Q: What is the target?

A: It is a DUF306 domain-containing protein from Pseudomonadaceae, possibly just one domain of it. The modelled site spans strands and loops, with hydrophobic and aromatic residues alongside several charged ones.

Q: The target sequence is: MARGKTSSRCARLALVALALTLTACTSTSPPPRELAGRYELVGVVEMGSQLLLHEQGTFEAVLYYGSLDIQGRGRWAMVDGQIELSERGLRAFFDGMRLVPSGNCLLVDMDTSTGCYRRR

The starting binder, a nanobody, is: QLQLQESGPGLVKPSETLSLTCTVSGGSVSSGGVLNGWIRQPPGKGLEWIGHIYSDGSTKYNPSLENRVTISVDTSKNQFSLKLSSVTAADTAVYYCARLEYSGGFKIHRGQGTLVTVSS

In silico complex, binder last:
């Protein structure tokens, strides 16, 4: 019985006619509503950032570095248990950014550490 | 490993043009989504972003400086440059070339900096 909250889809990958029907699961699911919200990057010297994840699957982001601000907008989705941001264009700074939900944080890799986008 | 190196004169006379070059090694100056740019730190003050250039050649400048700033790229030499016209003593600062990108994590690359003094 496949009743439940999971929306994961399993795909069969058959490379050979004998294809042992190998079920390959790609875990791409709709953005969970509970992760939607406003987040602020904390604990990072010289850098600030705000992230807004909309329930409808869009995002808005800004990153501050000194007097510079970098703005981005696009879509977010769950990919293999992580949030993935996507933006289009040659100026898409946030494209491909991955965030790991962990307690009150969305964890992001920083140059020398792990950053936290804390829920507001 | 990506490195940035500033070059150019350390002394500039008032009213003249400050001209600096940044040589990129270990990566391409023309990578998409990357910001290559210039920051400065006047004595005893915080970092000030001067401006940046994207791989498509578009620029964004700090509004306080934008009428005096030109940033450009020379892809054949893997370099980007700064010209700041009509300098005064207020433009005395340590100048850094910088590169901001997201590539498996937030990455900030900064050169060692070069002091430029505006003096008669």

How do they meet?

A: Numbered sequentially along each chain, the binder's CDR1 meets target I70, L90 and F93, while CDR2 pairs with the charges of target D69 and R91. CDR3 covers a hydrophobic patch including target L63, F93 and M97. All structures and binding outcomes here are computed predictions, not measurements.

Q: What happens with the binder edits G32W and Y102L?

A: Binder G32 grazes target L90, while Y102 rests on target G96 and M97 and hydrogen-bonds to the R98 backbone. The pair is expected to make a much weaker binder. W32 adds little contact, and L102 shifts to target F93 and F94. Binder G33 loses its backbone hydrogen bond to target L90, and binder K60 its salt bridge to target D69. This step cannot apportion the blame.

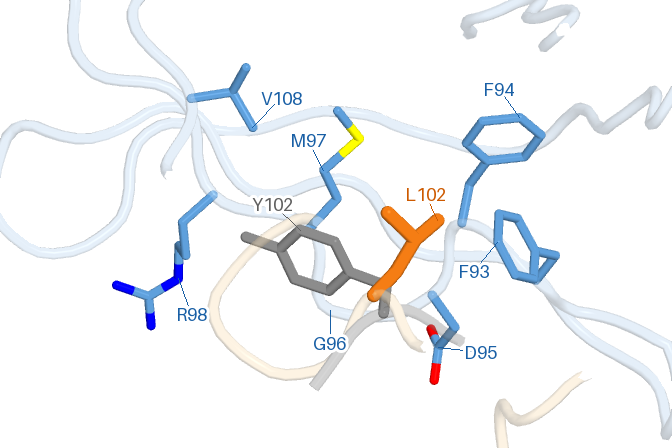
Y102L is shown with the old side chain gray, the new one orange and target residues, including F93, F94 and M97, blue. In every panel, a dashed line is a polar contact in that particular model; the text follows the consensus of the predictions, so the two can differ.

Q: What about D56N in CDR2?

A: Binder D56 touches target L90 and forms a salt bridge with R91. A weaker binder is expected. N56 still reaches L90, but the neutral amide cannot keep the salt bridge, a likely reason for the drop. Binder G33's backbone bond also disappears.

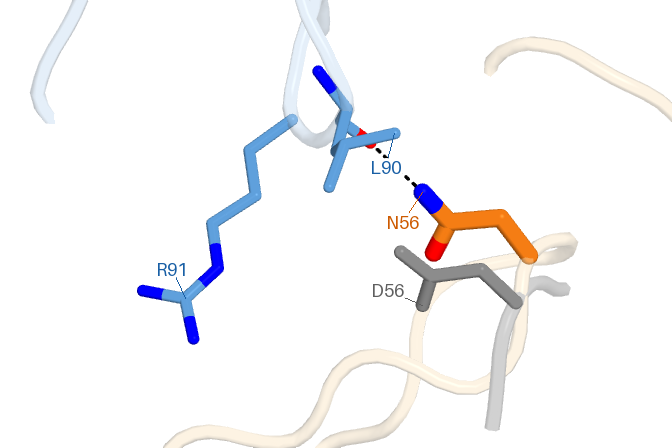
D56N is shown beside target L90 and R91.

Q: And G104S with G105E?

A: Both CDR3 glycines brush target D109. This variant is expected to be a far weaker binder. Neither replacement holds a steady target contact. The loop may need glycine's backbone freedom, or D109 may repel the glutamate, but the edits are not separated.

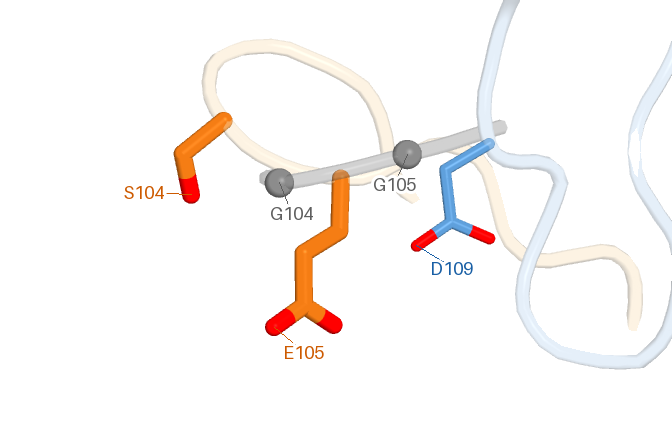
G104S and G105E are shown with target D109.

Q: How does G32R combine with Y102L?

A: Binder G32 again starts at the edge of target L90, and Y102 against target G96, M97 and R98. The result is expected to be a weaker binder. R32 forms a salt bridge with target D95 and hydrogen-bonds to the backbones of E87 and G89, while L102 meets target F93, F94 and M97. Binder G33 loses its bond, and the additions apparently fail to cover the losses.

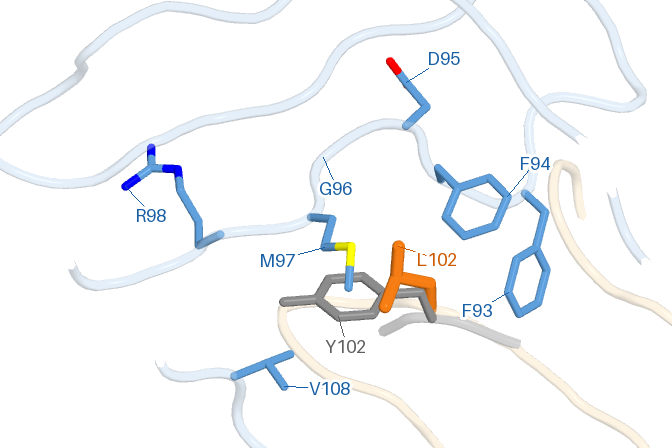
Y102L is shown near target F93, F94, M97 and R98.

Q: What does E101W do?

A: Binder E101, in CDR3, only skims target F93. Expected binding is about unchanged. W101 also skims F93, suggesting that its large ring finds little to bury itself against. The edit is not kept.

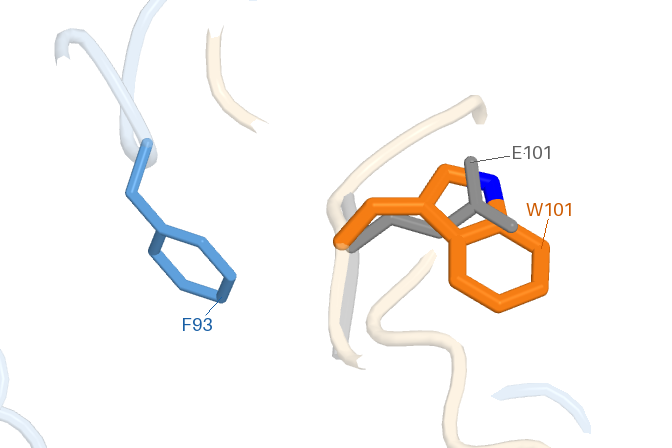
E101W is shown next to target F93.

Q: What about G33Y in CDR1?

A: Binder G33 makes the backbone-to-backbone hydrogen bond with target L90. With tyrosine, the design is expected to be a weaker binder. Y33 lies against target A92, but that bond goes, as does binder K60's salt bridge. A side chain may keep the backbones from approaching closely.

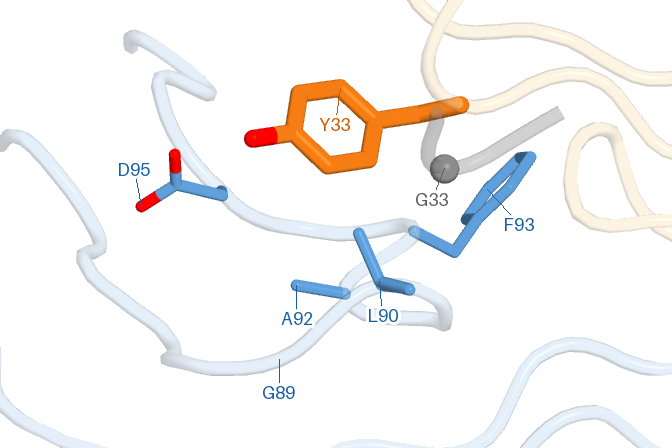
G33Y is shown among target L90, A92 and F93.

Q: And Y102L alone?

A: This removes the ring lying on target G96 and M97 and its bond to R98. The expectation is a weaker binder. L102 contacts target F93, and binder G33 again loses its bond, so leucine here may disturb how CDR1 sits.

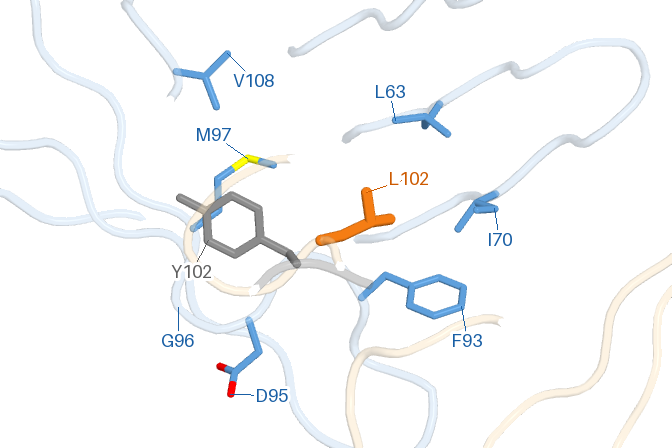
Y102L is shown with target F93, G96 and M97.

Q: What follows from Y54G with L100M?

A: Binder Y54, in CDR2, leans on target R91, and L100, in CDR3, on target Y65. Together the edits are expected to give a weaker binder. G54 hardly reaches R91, and M100 moves to target I70. Losing the ring against the arginine is a plausible cost, though either edit could be responsible.

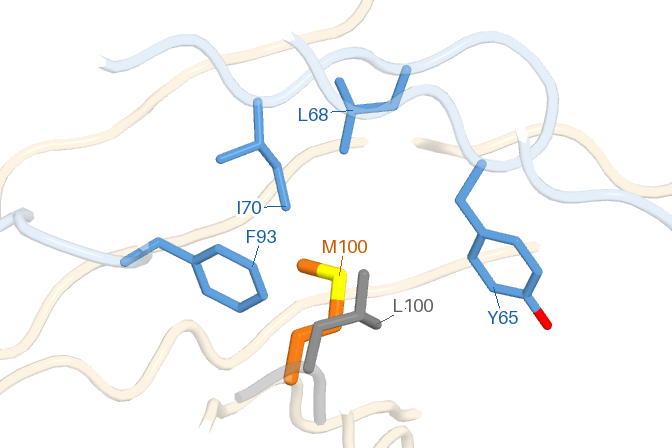
L100M is shown near target Y65, L68, I70 and F93.

Q: How about L100I?

A: The binder's leucine sits against target Y65. Its isomer is expected to yield a comparable binder. I100 keeps Y65 and adds target F93, while binder Y102 slips off target G96, perhaps an even trade. The starting sequence remains the working design.

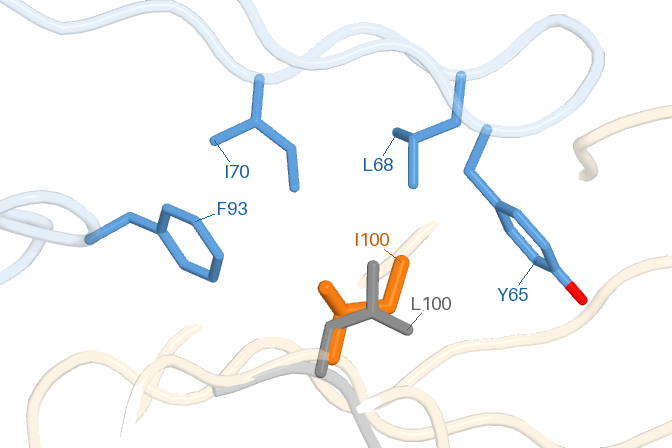
L100I is shown beside target Y65 and F93.

Q: What do G32S and K107R do together?

A: Binder G32 grazes target L90, and K107, in CDR3, has no stable partner. This design is expected to be a stronger binder and becomes the working design. R107 forms a salt bridge with target D111 and hydrogen-bonds to the M110 backbone, whereas S32 only brushes target G89 and L90. Arginine's broad, charged hydrogen-bonding group suits this acidic edge, but neither edit is isolated.

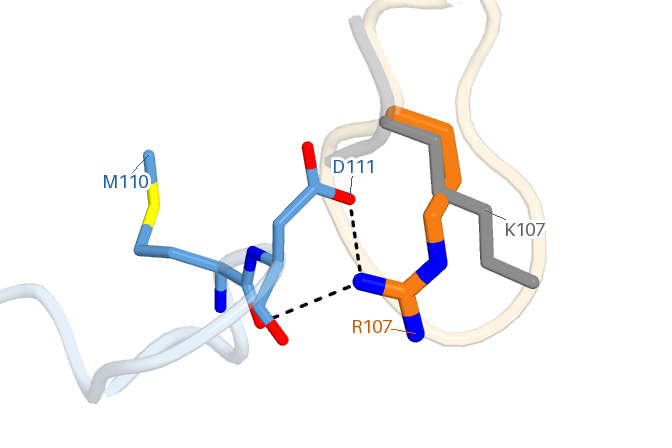
K107R is shown with target M110 and D111.

Q: What about S58W on that design?

A: Binder S58, in CDR2, now makes only glancing contact with target R91. A stronger binder is expected, so the edit is carried forward. W58 lies against R91, probably because a broad aromatic face suits arginine's flat, positive end. Binder F106 also gains target Y117.

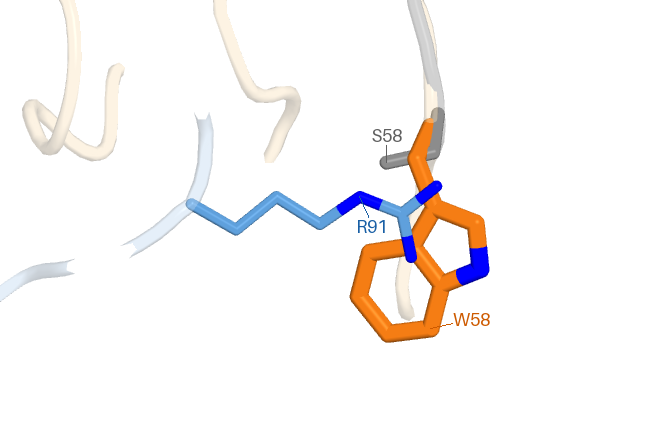
S58W is shown beside target R91.

Q: And G33N with F106Y?

A: Binder G33 bonds to target L90. F106, in CDR3, nestles among target L63, F93, M97, V108, M110 and Y117, with a backbone bond to D109. The combination is expected to be a weaker binder. Y106 keeps most of that packing and hydrogen-bonds to Y117, but N33 loses the L90 bond and makes only faint contacts. This step alone cannot say which edit matters.

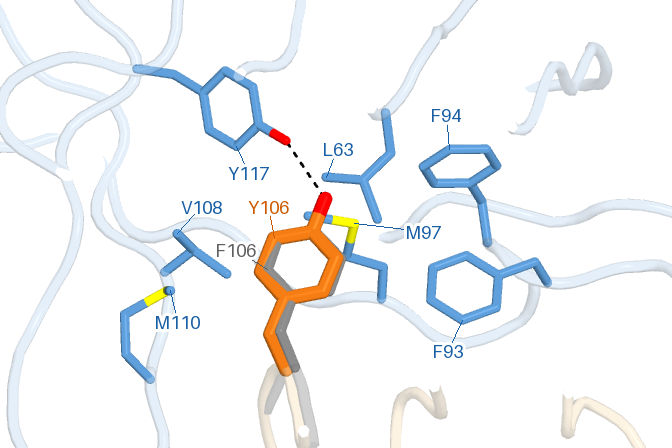
F106Y is shown among target L63, F93, M97, M110 and Y117.

Q: What does F106Y do by itself?

A: Binder F106 starts in that same hydrophobic pocket. The variant is expected to be neither a stronger nor a weaker binder, and phenylalanine stays. Y106 retains the packing, adds target M47 and hydrogen-bonds to target Y117. That bond may merely repay the cost of burying a hydroxyl.

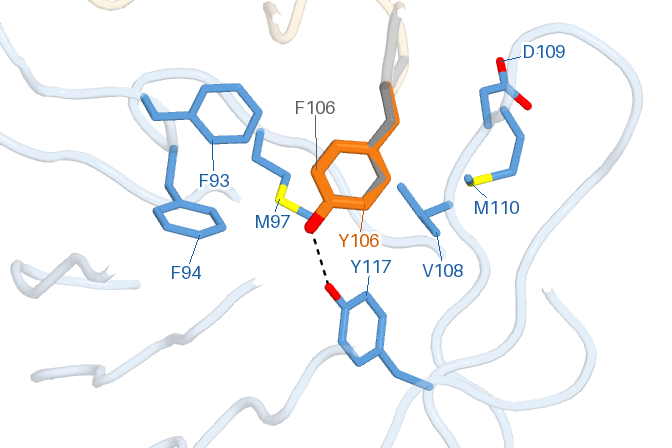
F106Y is shown with target F93, M97, D109 and Y117.

Q: How does G104R fare?

A: Binder G104 lightly touches target D109. Arginine is expected to make a much weaker binder. R104 only skims target G96, M97, R98 and D109, forming no salt bridge. In CDR1, G33 loses its bond and L35 leaves target L68 and I70, suggesting that bulk here shifts the binder's seating.

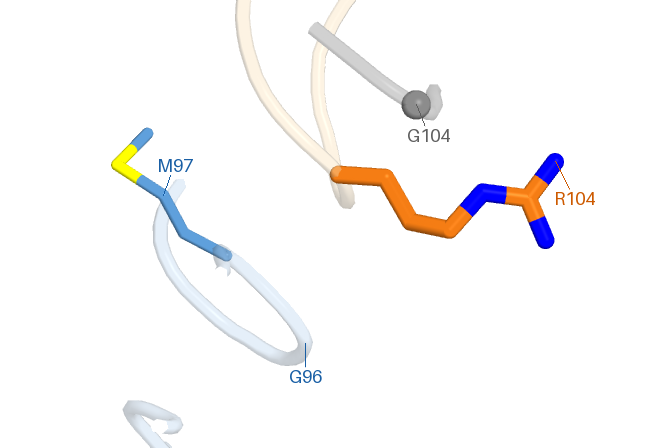
G104R is shown near target G96 and M97.

Q: And G33N by itself?

A: Binder G33 holds the backbone of target L90. The edited design is expected to be a weaker binder. Like tyrosine, N33 trades that bond for contact with target A92. This supports a need for glycine and points to G33N as the likely liability in its pairing with F106Y.

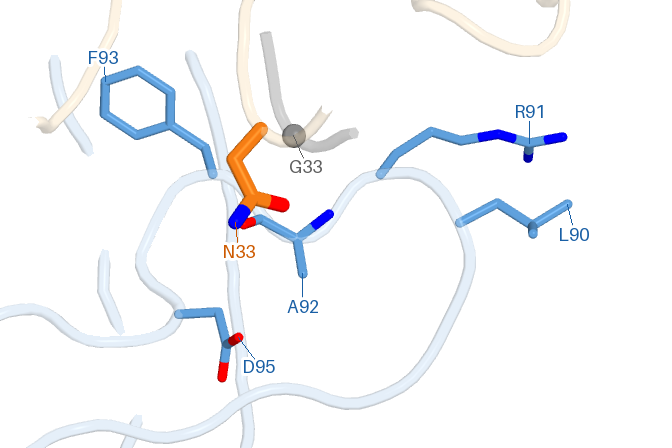
G33N is shown beside target L90, A92 and F93.

Q: What about Y102V?

A: Binder Y102 still rests on target G96 and M97 and bonds to the R98 backbone. Valine is expected to give a stronger binder, and it joins the working design. V102 contacts target F93 and M97, while binder G104 takes up a backbone bond with R98. Binder L100 gains target F93, and F106 gains target F94. Valine's compact shape may let CDR3 settle closer without the CDR1 disturbance seen with leucine.

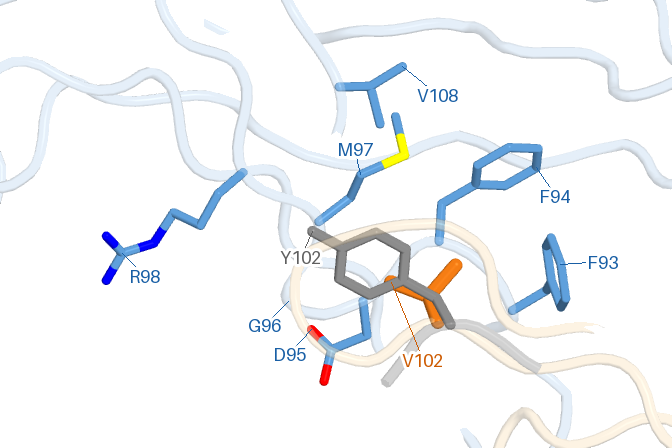
Y102V is shown with target F93, M97 and R98.

Q: What happens with W58S and V102L?

A: Binder W58 covers target R91, and V102 touches target F93 and M97. A far weaker binder is expected. S58 hydrogen-bonds to R91, L102 moves to target F94, and binder G33's bond is lost. Each edit removes a residue favored in an earlier step, so both probably contribute.

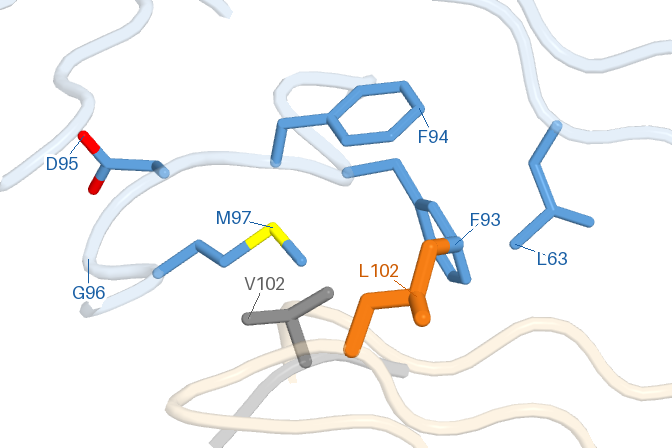
V102L is shown near target F93, F94 and M97.

Q: And G105P?

A: Binder G105 brushes target V108 and D109. With proline, the design is expected to be a much weaker binder. P105 only grazes target D109 and D111, while binder G33's bond and K60's salt bridge both vanish. Proline's restricted backbone may reshape CDR3 and displace the other loops.

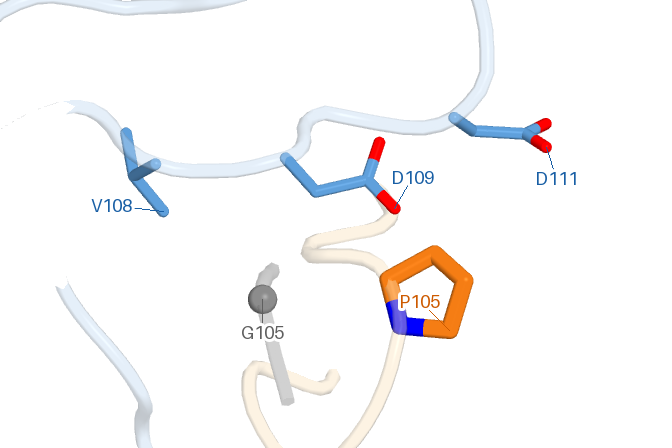
G105P is shown with target V108, D109 and D111.

Q: Which design comes out best overall?

A: The working design carrying G32S, S58W, Y102V and K107R is expected to be a much stronger binder than the start, with a confidently predicted interface. Its sequence is: QLQLQESGPGLVKPSETLSLTCTVSGGSVSSSGVLNGWIRQPPGKGLEWIGHIYSDGWTKYNPSLENRVTISVDTSKNQFSLKLSSVTAADTAVYYCARLEVSGGFRIHRGQGTLVTVSS

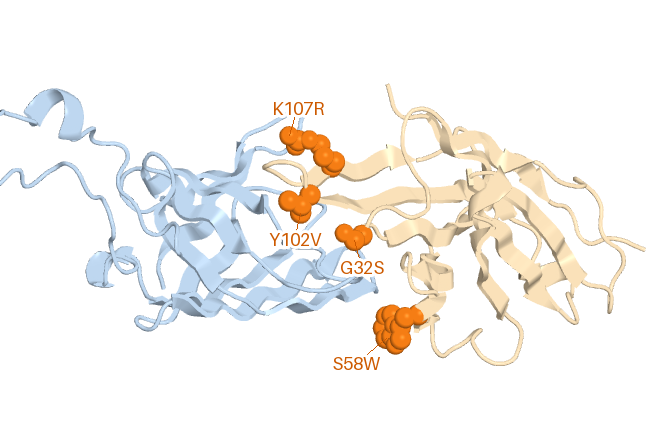
The whole final complex is shown with the target pale blue, the binder pale orange and side chains that differ from the start as orange spheres.

Q: What does this target want from a binder?

A: The predictions favor an aromatic ring at binder position 106, in the pocket around target L63, F93 and M97, supported by compact valine at 102 and leucine or isoleucine at 100. Around target R91, they favor the binder's acidic D56 and aromatic W58, with Y54 alongside. Positive side chains, binder K60 and R107, meet target D69 and the D109 and D111 pair, respectively.

They also favor keeping binder glycines 33, 104 and 105, where backbone fit seems to matter most. The edits to avoid are replacing those glycines, putting leucine at 102 and removing the charge at 56.